The surface this nanobody covers is a stretch of helices, rich in hydrophobic side chains and bordered by a loop that mixes aromatic, polar and positively charged residues. It belongs to a RiboL-PSP-HEPN domain-containing protein from Leptospira.

Target sequence: MNKNIFNEEELNSIIDSFNLELDKLLKHDYGKSEEIEFLATHLYIEQITYYAIGAIDNKLEKLNTLKLSFSKIIQLLELISEDIPFIKRYIPLIKELNNIRNEIAHKIGYSKEKTSNFIEKLSKFRYSSFKNPKNLIKKQTDYLKLFKIDYAYNVVVFTVTSEKLHKKIEDMDKILKNPFKDVEIL

Starting nanobody: QVQLQESGGGLVQAGGSLRLSCAVSGSTVSDYNMGWYRQAPGKQREFVASIFIFGSTDYRDSVKGRFTISRDNAKNTVYLQMNSLKPEDTAVYYCNANALDESGSFRLYIYWGQGTQVTVSS

Structure prediction before any mutation:
Amino acid sequence: MNKNIFNEEELNSIIDSFNLELDKLLKHDYGKSEEIEFLATHLYIEQITYYAIGAIDNKLEKLNTLKLSFSKIIQLLELISEDIPFIKRYIPLIKELNNIRNEIAHKIGYSKEKTSNFIEKLSKFRYSSFKNPKNLIKKQTDYLKLFKIDYAYNVVVFTVTSEKLHKKIEDMDKILKNPFKDVEIL
Amino acid sequence: QVQLQESGGGLVQAGGSLRLSCAVSGSTVSDYNMGWYRQAPGKQREFVASIFIFGSTDYRDSVKGRFTISRDNAKNTVYLQMNSLKPEDTAVYYCNANALDESGSFRLYIYWGQGTQVTVSS
């Protein structure tokens, strides 16, 4: 028996909301600079990472109140995701994205070589949420969209496969519906 | 209407083996990321193994080297071969299928089987 230890109607509502936001994200072309695309992607990844940590261990749901650097947040995710390889696989690229974002934020002259190399790594990444990811690419920075959506996809899959997470499903819905909060300061 | 039916669970002595099957109906198994999850009483459901659409596999560290996930497209079935079983492997094992539907609109679909009990006696 598929034991329903979370509200199945709420879960389906969250999945439906994710599908709606995913459709908007994949079809939307912001026409924004590469710098803005990287910053927006990092903000989305950061929010998903906080949610993923709380989904893995609910004692860490309020981690954001500790004012830790995102580098330390990534280190924590790496530690607690040891047995969750479909989340752990994102960590090396999230670390690199965080380093690129820090260079952009300092405005000391971020490297076009680093951003181009990162996008090339994303073009070779094995996406689990897309059958034909290259068919979705109209410009090279679209790989940032694919990467963040694939990461969110796997965090949602983890969340809905976990038996404890009614509150975390609600928090994921908020993140997916507002993927660009804190981006508007640019 | 996609349905997943697990079979192959049972009682086995520690060190023994079982092979779980997950038969898929209403769709094609190779269109999904397929996975096995398990839940012991009073514990969180946990990831065990997956086989992605692109064919590669992932395992929980505690089962790596003992468990093997595989896919038989002709039989539309996913298997979990479980060797060197331990009492801590005792759980209800669930088959999962998930995919992002790229036709028309991008939709996330998640399906579960009903579960099959695996009991490993010490």
């Amino acid at each position: 028996m598929n034991k329903n230890i979370f509200n199945e109607e709420e879960l389906n509502s969250i999945i439906d909301s994710f599908n709606l936001e995913l459709d908007k994200l994949l079809k939307h072309d912001y026409g924004k600079s590469e710098e803005i695309e990287f910053l927006a992607t990092h903000l989305y990844i950061e929010q998903i990472t906080y949610y993923a940590i709380g989904a893995i261990d609910n004692k860490l749901e309020k981690l954001n109140t500790l004012k830790l650097s995102f580098s330390k947040i990534i280190q924590l995710l790496e530690l607690i995701s040891e047995d969750i390889p479909f989340i752990k696989r994102y960590i090396p690229l999230i670390k690199e994205l965080n380093n690129i974002r820090n260079e952009i934020a300092h405005k000391i002259g971020y490297s076009k070589e680093k951003t181009s190399n990162f996008i090339e790594k994303l073009s070779k990444f094995r996406y689990s949420s897309f059958k034909n990811p290259k068919n979705l690419i109209k410009k090279q920075t679209d790989y940032l969209k694919l990467f963040k959506i694939d990461y969110a996809y796997n965090v949602v899959v983890f969340t809905v496969t976990s038996e404890k997470l009614h509150k975390k499903i609600e928090d994921m819905d908020k993140i997916l519906k507002n993927p660009f909060k804190d981006v508007e300061i640019l | 209407q996609v349905q997943l039916q697990e079979s192959g669970g049972g009682l086995v002595q520690a060190g023994g083996s079982l092979r779980l099957s997950c038969a898929v109906s209403g769709s094609t198994v190779s269109d999904y990321n397929m996975g096995w999850y398990r839940q012991a009483p009073g514990k969180q459901r946990e990831f065990v193994a997956s086989i992605f659409i692109f064919g590669s596999t992932d395992y929980r560290d505690s089962v790596k080297g003992r468990f093997t996930i595989s896919r038989d497209n002709a039989k539309n079935t996913v298997y979990l071969q479980m060797n060197s079983l331990k009492p801590e492997d005792t759980a209800v094992y669930y088959c999962n299928a998930n995919a992002l539907d790229e036709s028309g609109s991008f939709r996330l679909y998640i399906y579960w089987g009903q579960g099959t009990q695996v009991t490993v006696s010490s």

Residues are numbered sequentially along each chain, with no antibody numbering scheme. The binder's CDR3 lies across the target's helices around F18, L22 and Y153, while CDR1 and CDR2 meet the target loop from R126 to N132. All structures and binding effects here are computed predictions, and none has been measured. Each candidate makes substitutions in the running best, initially the starting nanobody, and is compared with it.

The first candidate, L108N in CDR3, scores far below the starting design. The leucine rests against the target's F18, Y153 and V156, and with asparagine there the complex cannot be modelled reliably. A polar amide probably makes a poor partner for these greasy side chains.

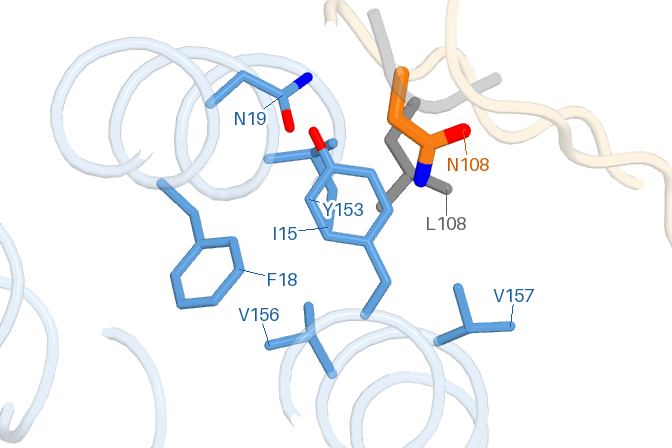
L108N near the target's F18, Y153 and V156, with the old side chain in gray, the new one in orange and target residues in blue. Here and below, any dashes link polar atoms that lie close in one sampled model; only those that persist from model to model count as bonds in the text.

With S56D/G104H/I110S, predicted affinity is much lower, and no dependable binding geometry emerges. In CDR2, S56 had hydrogen-bonded to the target's R126, while in CDR3, G104 grazed K27 and I110 covered I15, V157 and V160. Losing that hydrophobic cover is a plausible cause, but the substitutions cannot be separated.

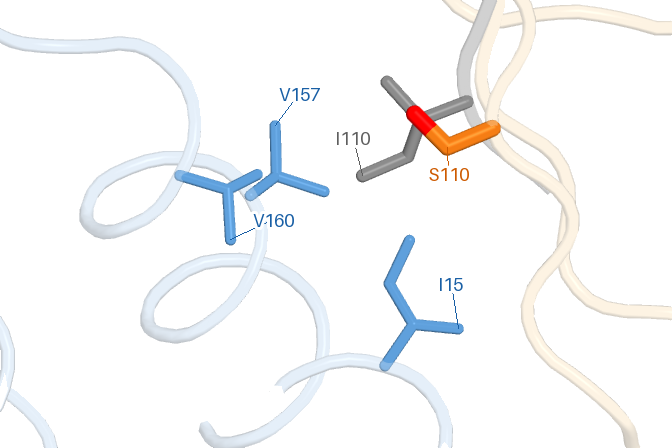
I110S beside the target's I15, V157 and V160.

N96H/N98T/L100F, all in CDR3, scores below the running best. H96 makes only glancing contact, T98 lacks the asparagine's hydrogen bond to the target's Y153, and F100 trades the target's L22 for Y153. The binder also shifts, perhaps to accommodate the bulkier ring.

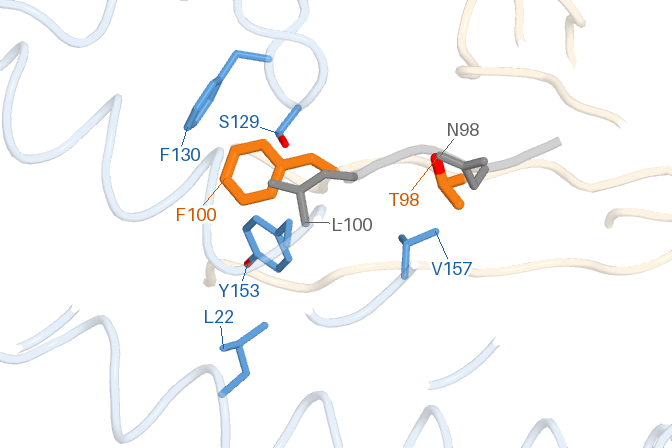
L100F and N98T among the target's L22, F130, Y153 and V157.

Predicted affinity falls sharply for the CDR1 pair D31W/N33L. D31 had formed a salt bridge with the target's K131, and N33 had hydrogen-bonded to Y153 and the backbone of S128. Neither hydrophobic replacement can make those side-chain bonds, which may be why the model finds no convincing placement.

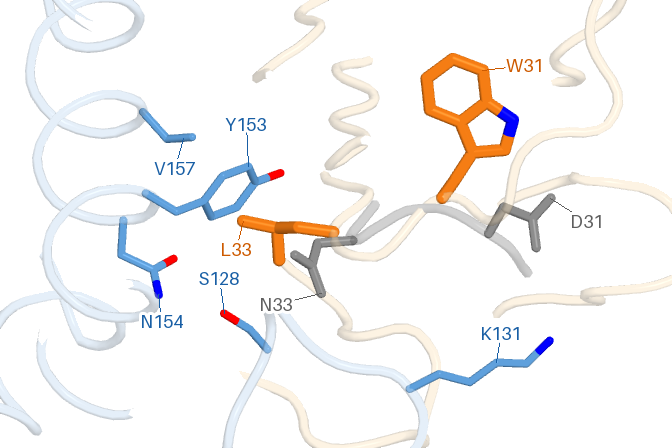
N33L and D31W near the target's S128, K131 and Y153.

L100V on its own scores below the running best. Valine touches the target's S129 and Y153 but no longer reaches L22 or F130, and the binder's N33 and N98 lose hydrogen bonds to Y153. The shorter side chain seems to underfill the site.

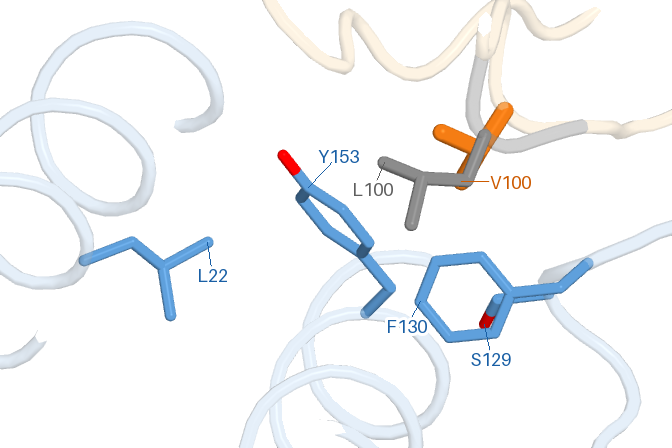
L100V with the target's L22, S129, F130 and Y153.

F106Y, in CDR3, scores above the starting design and becomes the running best. The ring keeps the target's L26 and L136 and exchanges L22 for F130, while the binder's L100 gains contact with Y153. No hydrogen bond appears for the new hydroxyl, so the benefit may come from how the loop settles.

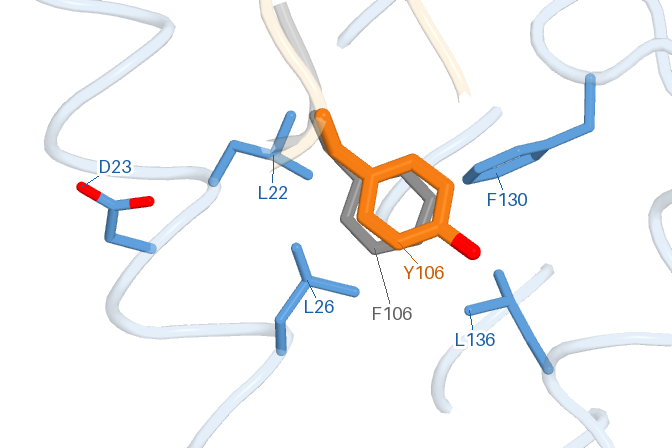
F106Y among the target's L22, L26, F130 and L136.

Adding A99I/Y109L in CDR3 raises predicted affinity again, and both substitutions carry forward. I99 keeps alanine's backbone hydrogen bond to the target's Y153 and also reaches F130. Position 109 has no consistent target contact either way. The added hydrophobic contact is an appealing explanation, though an indirect effect of L109 remains possible.

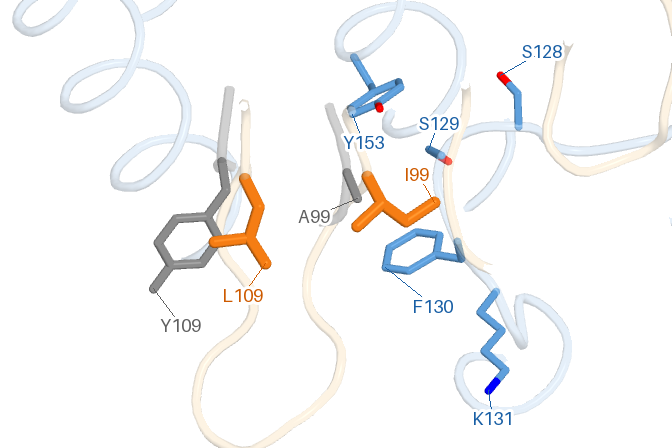
A99I and Y109L, with the target's F130, K131 and Y153.

D31Y/F54L/L108F scores far below this new running best. F108 touches more of the target than leucine did, adding V156, V157 and V160. But Y31 gives up the salt bridge to K131, and in CDR2, L54 loses the phenylalanine's hold on R89 and R126 through S128. Those losses may outweigh the extra contact, or the larger ring may itself fit poorly.

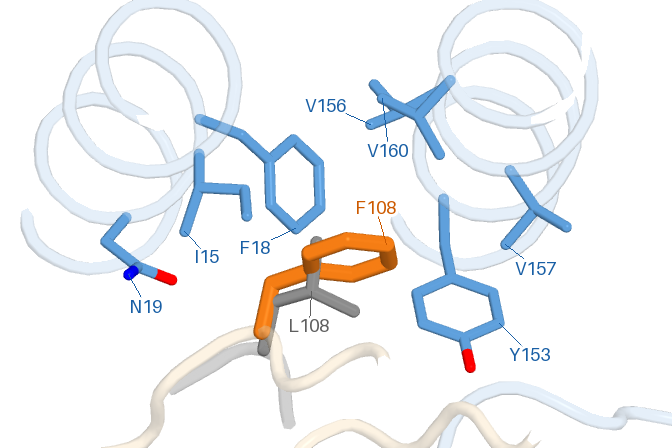
L108F against the target's I15, F18, Y153, V156, V157 and V160.

For I53K/L100S, predicted affinity is far lower. In CDR2, lysine replaces isoleucine's close fit against the target's S128 and K131 with hydrogen bonds to the loop backbone. S100 bonds to the backbone of S129 but loses F18, L22 and Y153. The new polar contacts apparently do not make up for the hydrophobic ones.

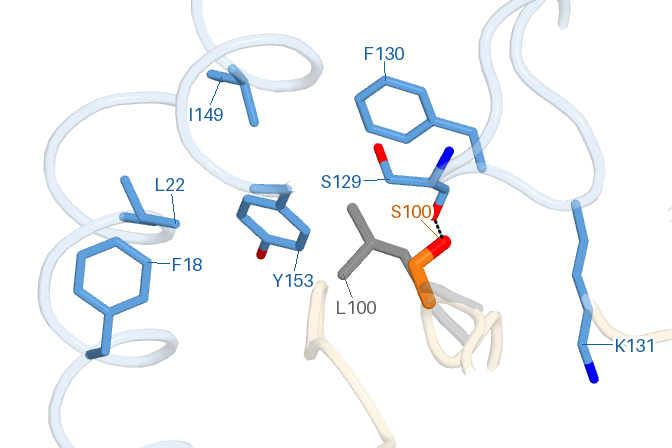
L100S near the target's F18, L22, S129, F130 and Y153.

The single substitution L108H scores well below the running best, by a wide margin. Histidine keeps the target's F18 and Y153 and the backbone hydrogen bond to N19, swapping I15 for V156. With so much preserved, the likely cost is burying a polar ring among hydrophobic neighbours.

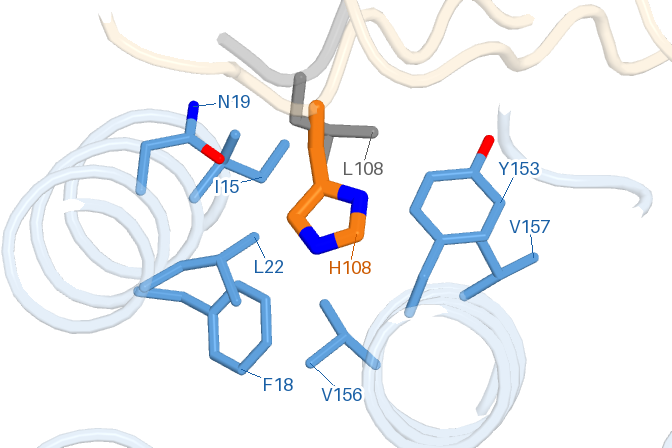
L108H beside the target's I15, F18, N19, Y153 and V156.

D31N/S56D/Y106L scores about level with the running best and is not kept. N31 loses the salt bridge to the target's K131, while D56 gains one to R126. Tyrosine 106 touches L22, L26, F130 and L136 in the running best, and leucine retains all but L136. Gains and losses may be cancelling.

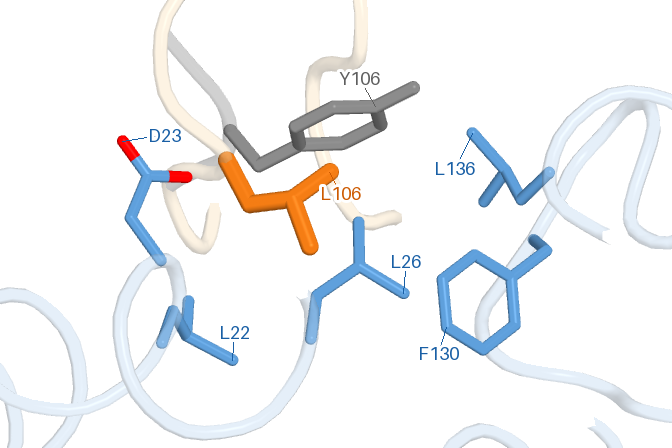
Y106L among the target's L22, L26, F130 and L136.

D31Y/I99V/Y106R brings a large drop in predicted affinity. Y31 again lacks the salt bridge, V99 falls short of the target's F130, and R106 finds no lasting contact as the binder moves to a different position. A charged side chain is probably ill-suited to the leucine-rich patch, though it does not act alone here.

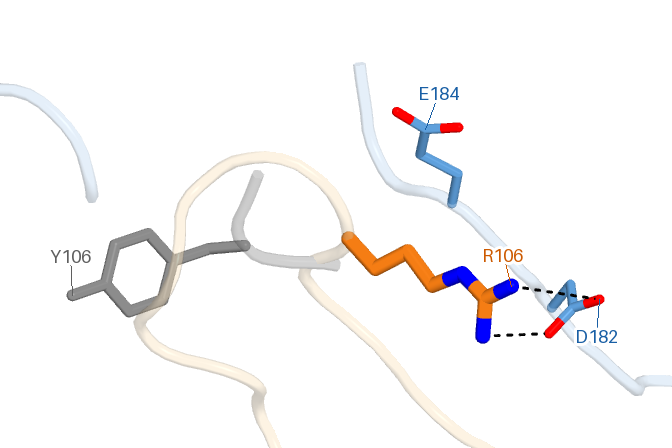
Y106R with the target's D182 and E184, the old binder overlaid on the new pose.

Predicted affinity is lower with E102K/Y106F. In CDR3, E102 lay against the target's F130, K131 and N132, whereas lysine keeps only a hydrogen bond to the N132 backbone and brings positive charge toward K131. F106 touches the same residues as tyrosine, but this reverses an earlier gain, so both substitutions may contribute.

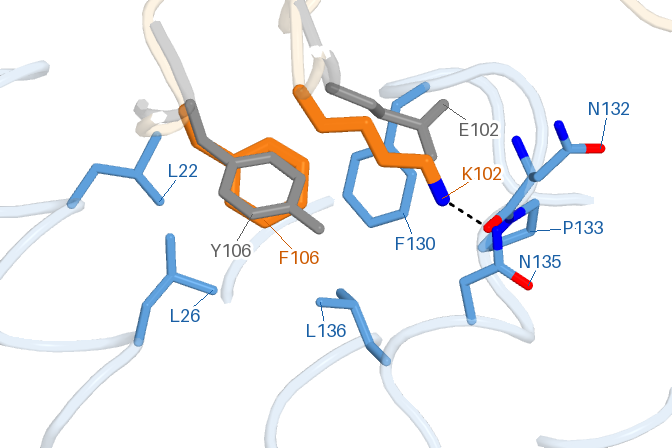
Y106F and E102K near the target's L26, F130, N132 and L136.

L108Q scores far below the running best. Leucine's fit against the target's I15, F18 and Y153 gives way to a complex too uncertain to interpret. Together with asparagine and histidine, glutamine suggests that this site resists polar side chains of various shapes.

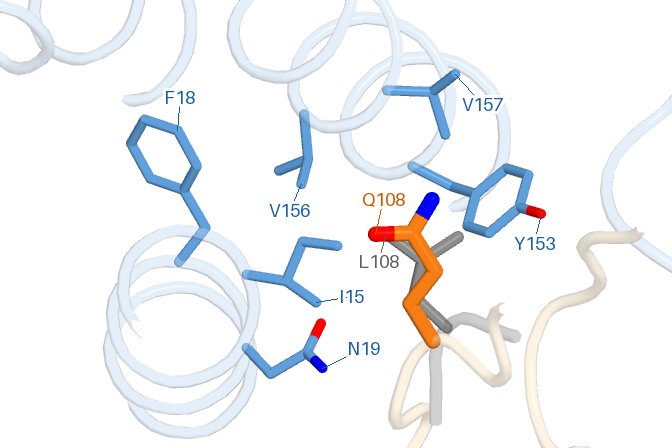
L108Q near the target's I15, F18 and Y153.

With I53F/N98H/I110L, predicted affinity is higher, and this candidate becomes the running best. F53 adds the target's F130 to its contacts with S128 and K131. H98 preserves the hydrogen bonds to Y153 and now also leans against that residue. L110 only brushes the helices, where isoleucine sat against I15. The added rings plausibly supply the gain, but none of the substitutions is isolated.

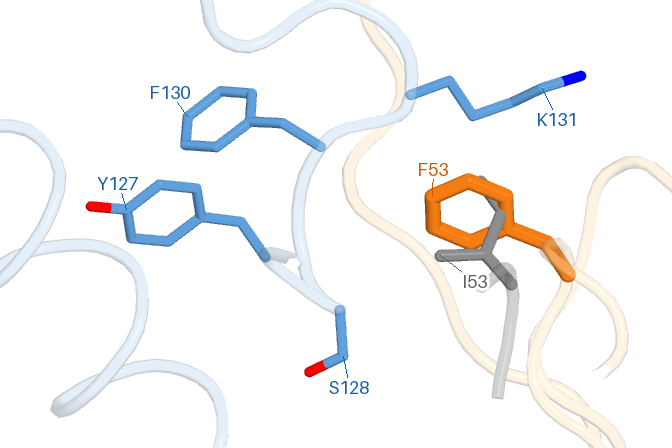
I53F beside the target's S128, F130 and K131.

F53W leaves predicted affinity essentially unchanged, so phenylalanine stays. Tryptophan keeps the same neighbours and adds hydrogen bonds to the target backbone at Y127, S128 and F130. Meanwhile, the binder's framework residues Q39 and R45 lose contact with the target's E163, possibly offsetting that benefit.

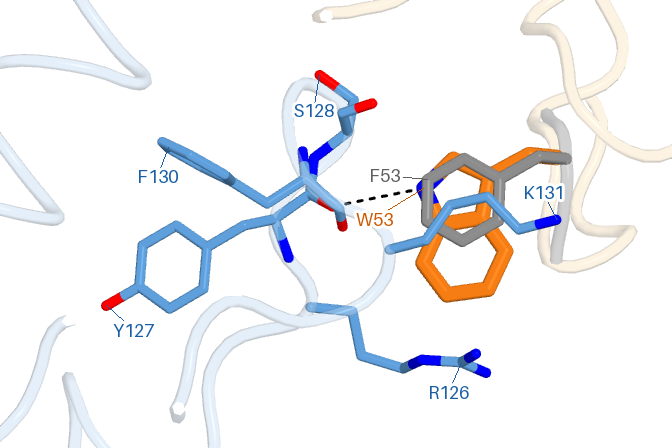
F53W along the target's Y127, S128, F130 and K131.

The best design overall carries I53F/N98H/A99I/F106Y/Y109L/I110L. It scores far above the starting nanobody, and its interface is predicted with confidence.

Final nanobody: QVQLQESGGGLVQAGGSLRLSCAVSGSTVSDYNMGWYRQAPGKQREFVASIFFFGSTDYRDSVKGRFTISRDNAKNTVYLQMNSLKPEDTAVYYCNAHILDESGSYRLLLYWGQGTQVTVSS

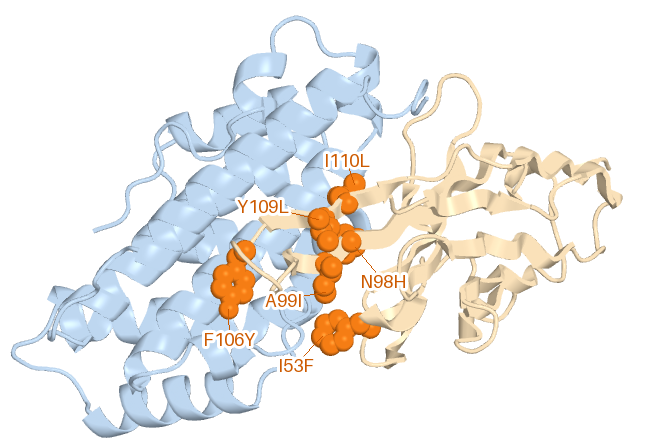
The final complex, with the target in pale blue, the binder in pale orange and side chains that differ from the start as orange spheres.

For this target, the predictions favor a hydrophobic CDR3 with well-fitted side chains. The clearest preference is for leucine at binder position 108, against the target's I15, F18 and Y153. Leucine is also favored at 100, where it spans L22 and F130. At 106, tyrosine outscores phenylalanine on the patch around L26 and L136. Isoleucine at 99, histidine at 98 and an aromatic ring at 53 accompany higher predicted affinity, though each arrived with other substitutions.

Around that core, the predictions favor keeping N33 and H98 hydrogen-bonded to the target's Y153, F54 against R126, and acidic residues at 31 and 102 near K131, with the caveat that these positions were only changed in combination. They argue against polar side chains at 108 and shorter ones at 100 and, less directly, against serine at 110 or positive charge at 102 and 106. Extra hydrogen bonds alone are no assurance of higher predicted affinity.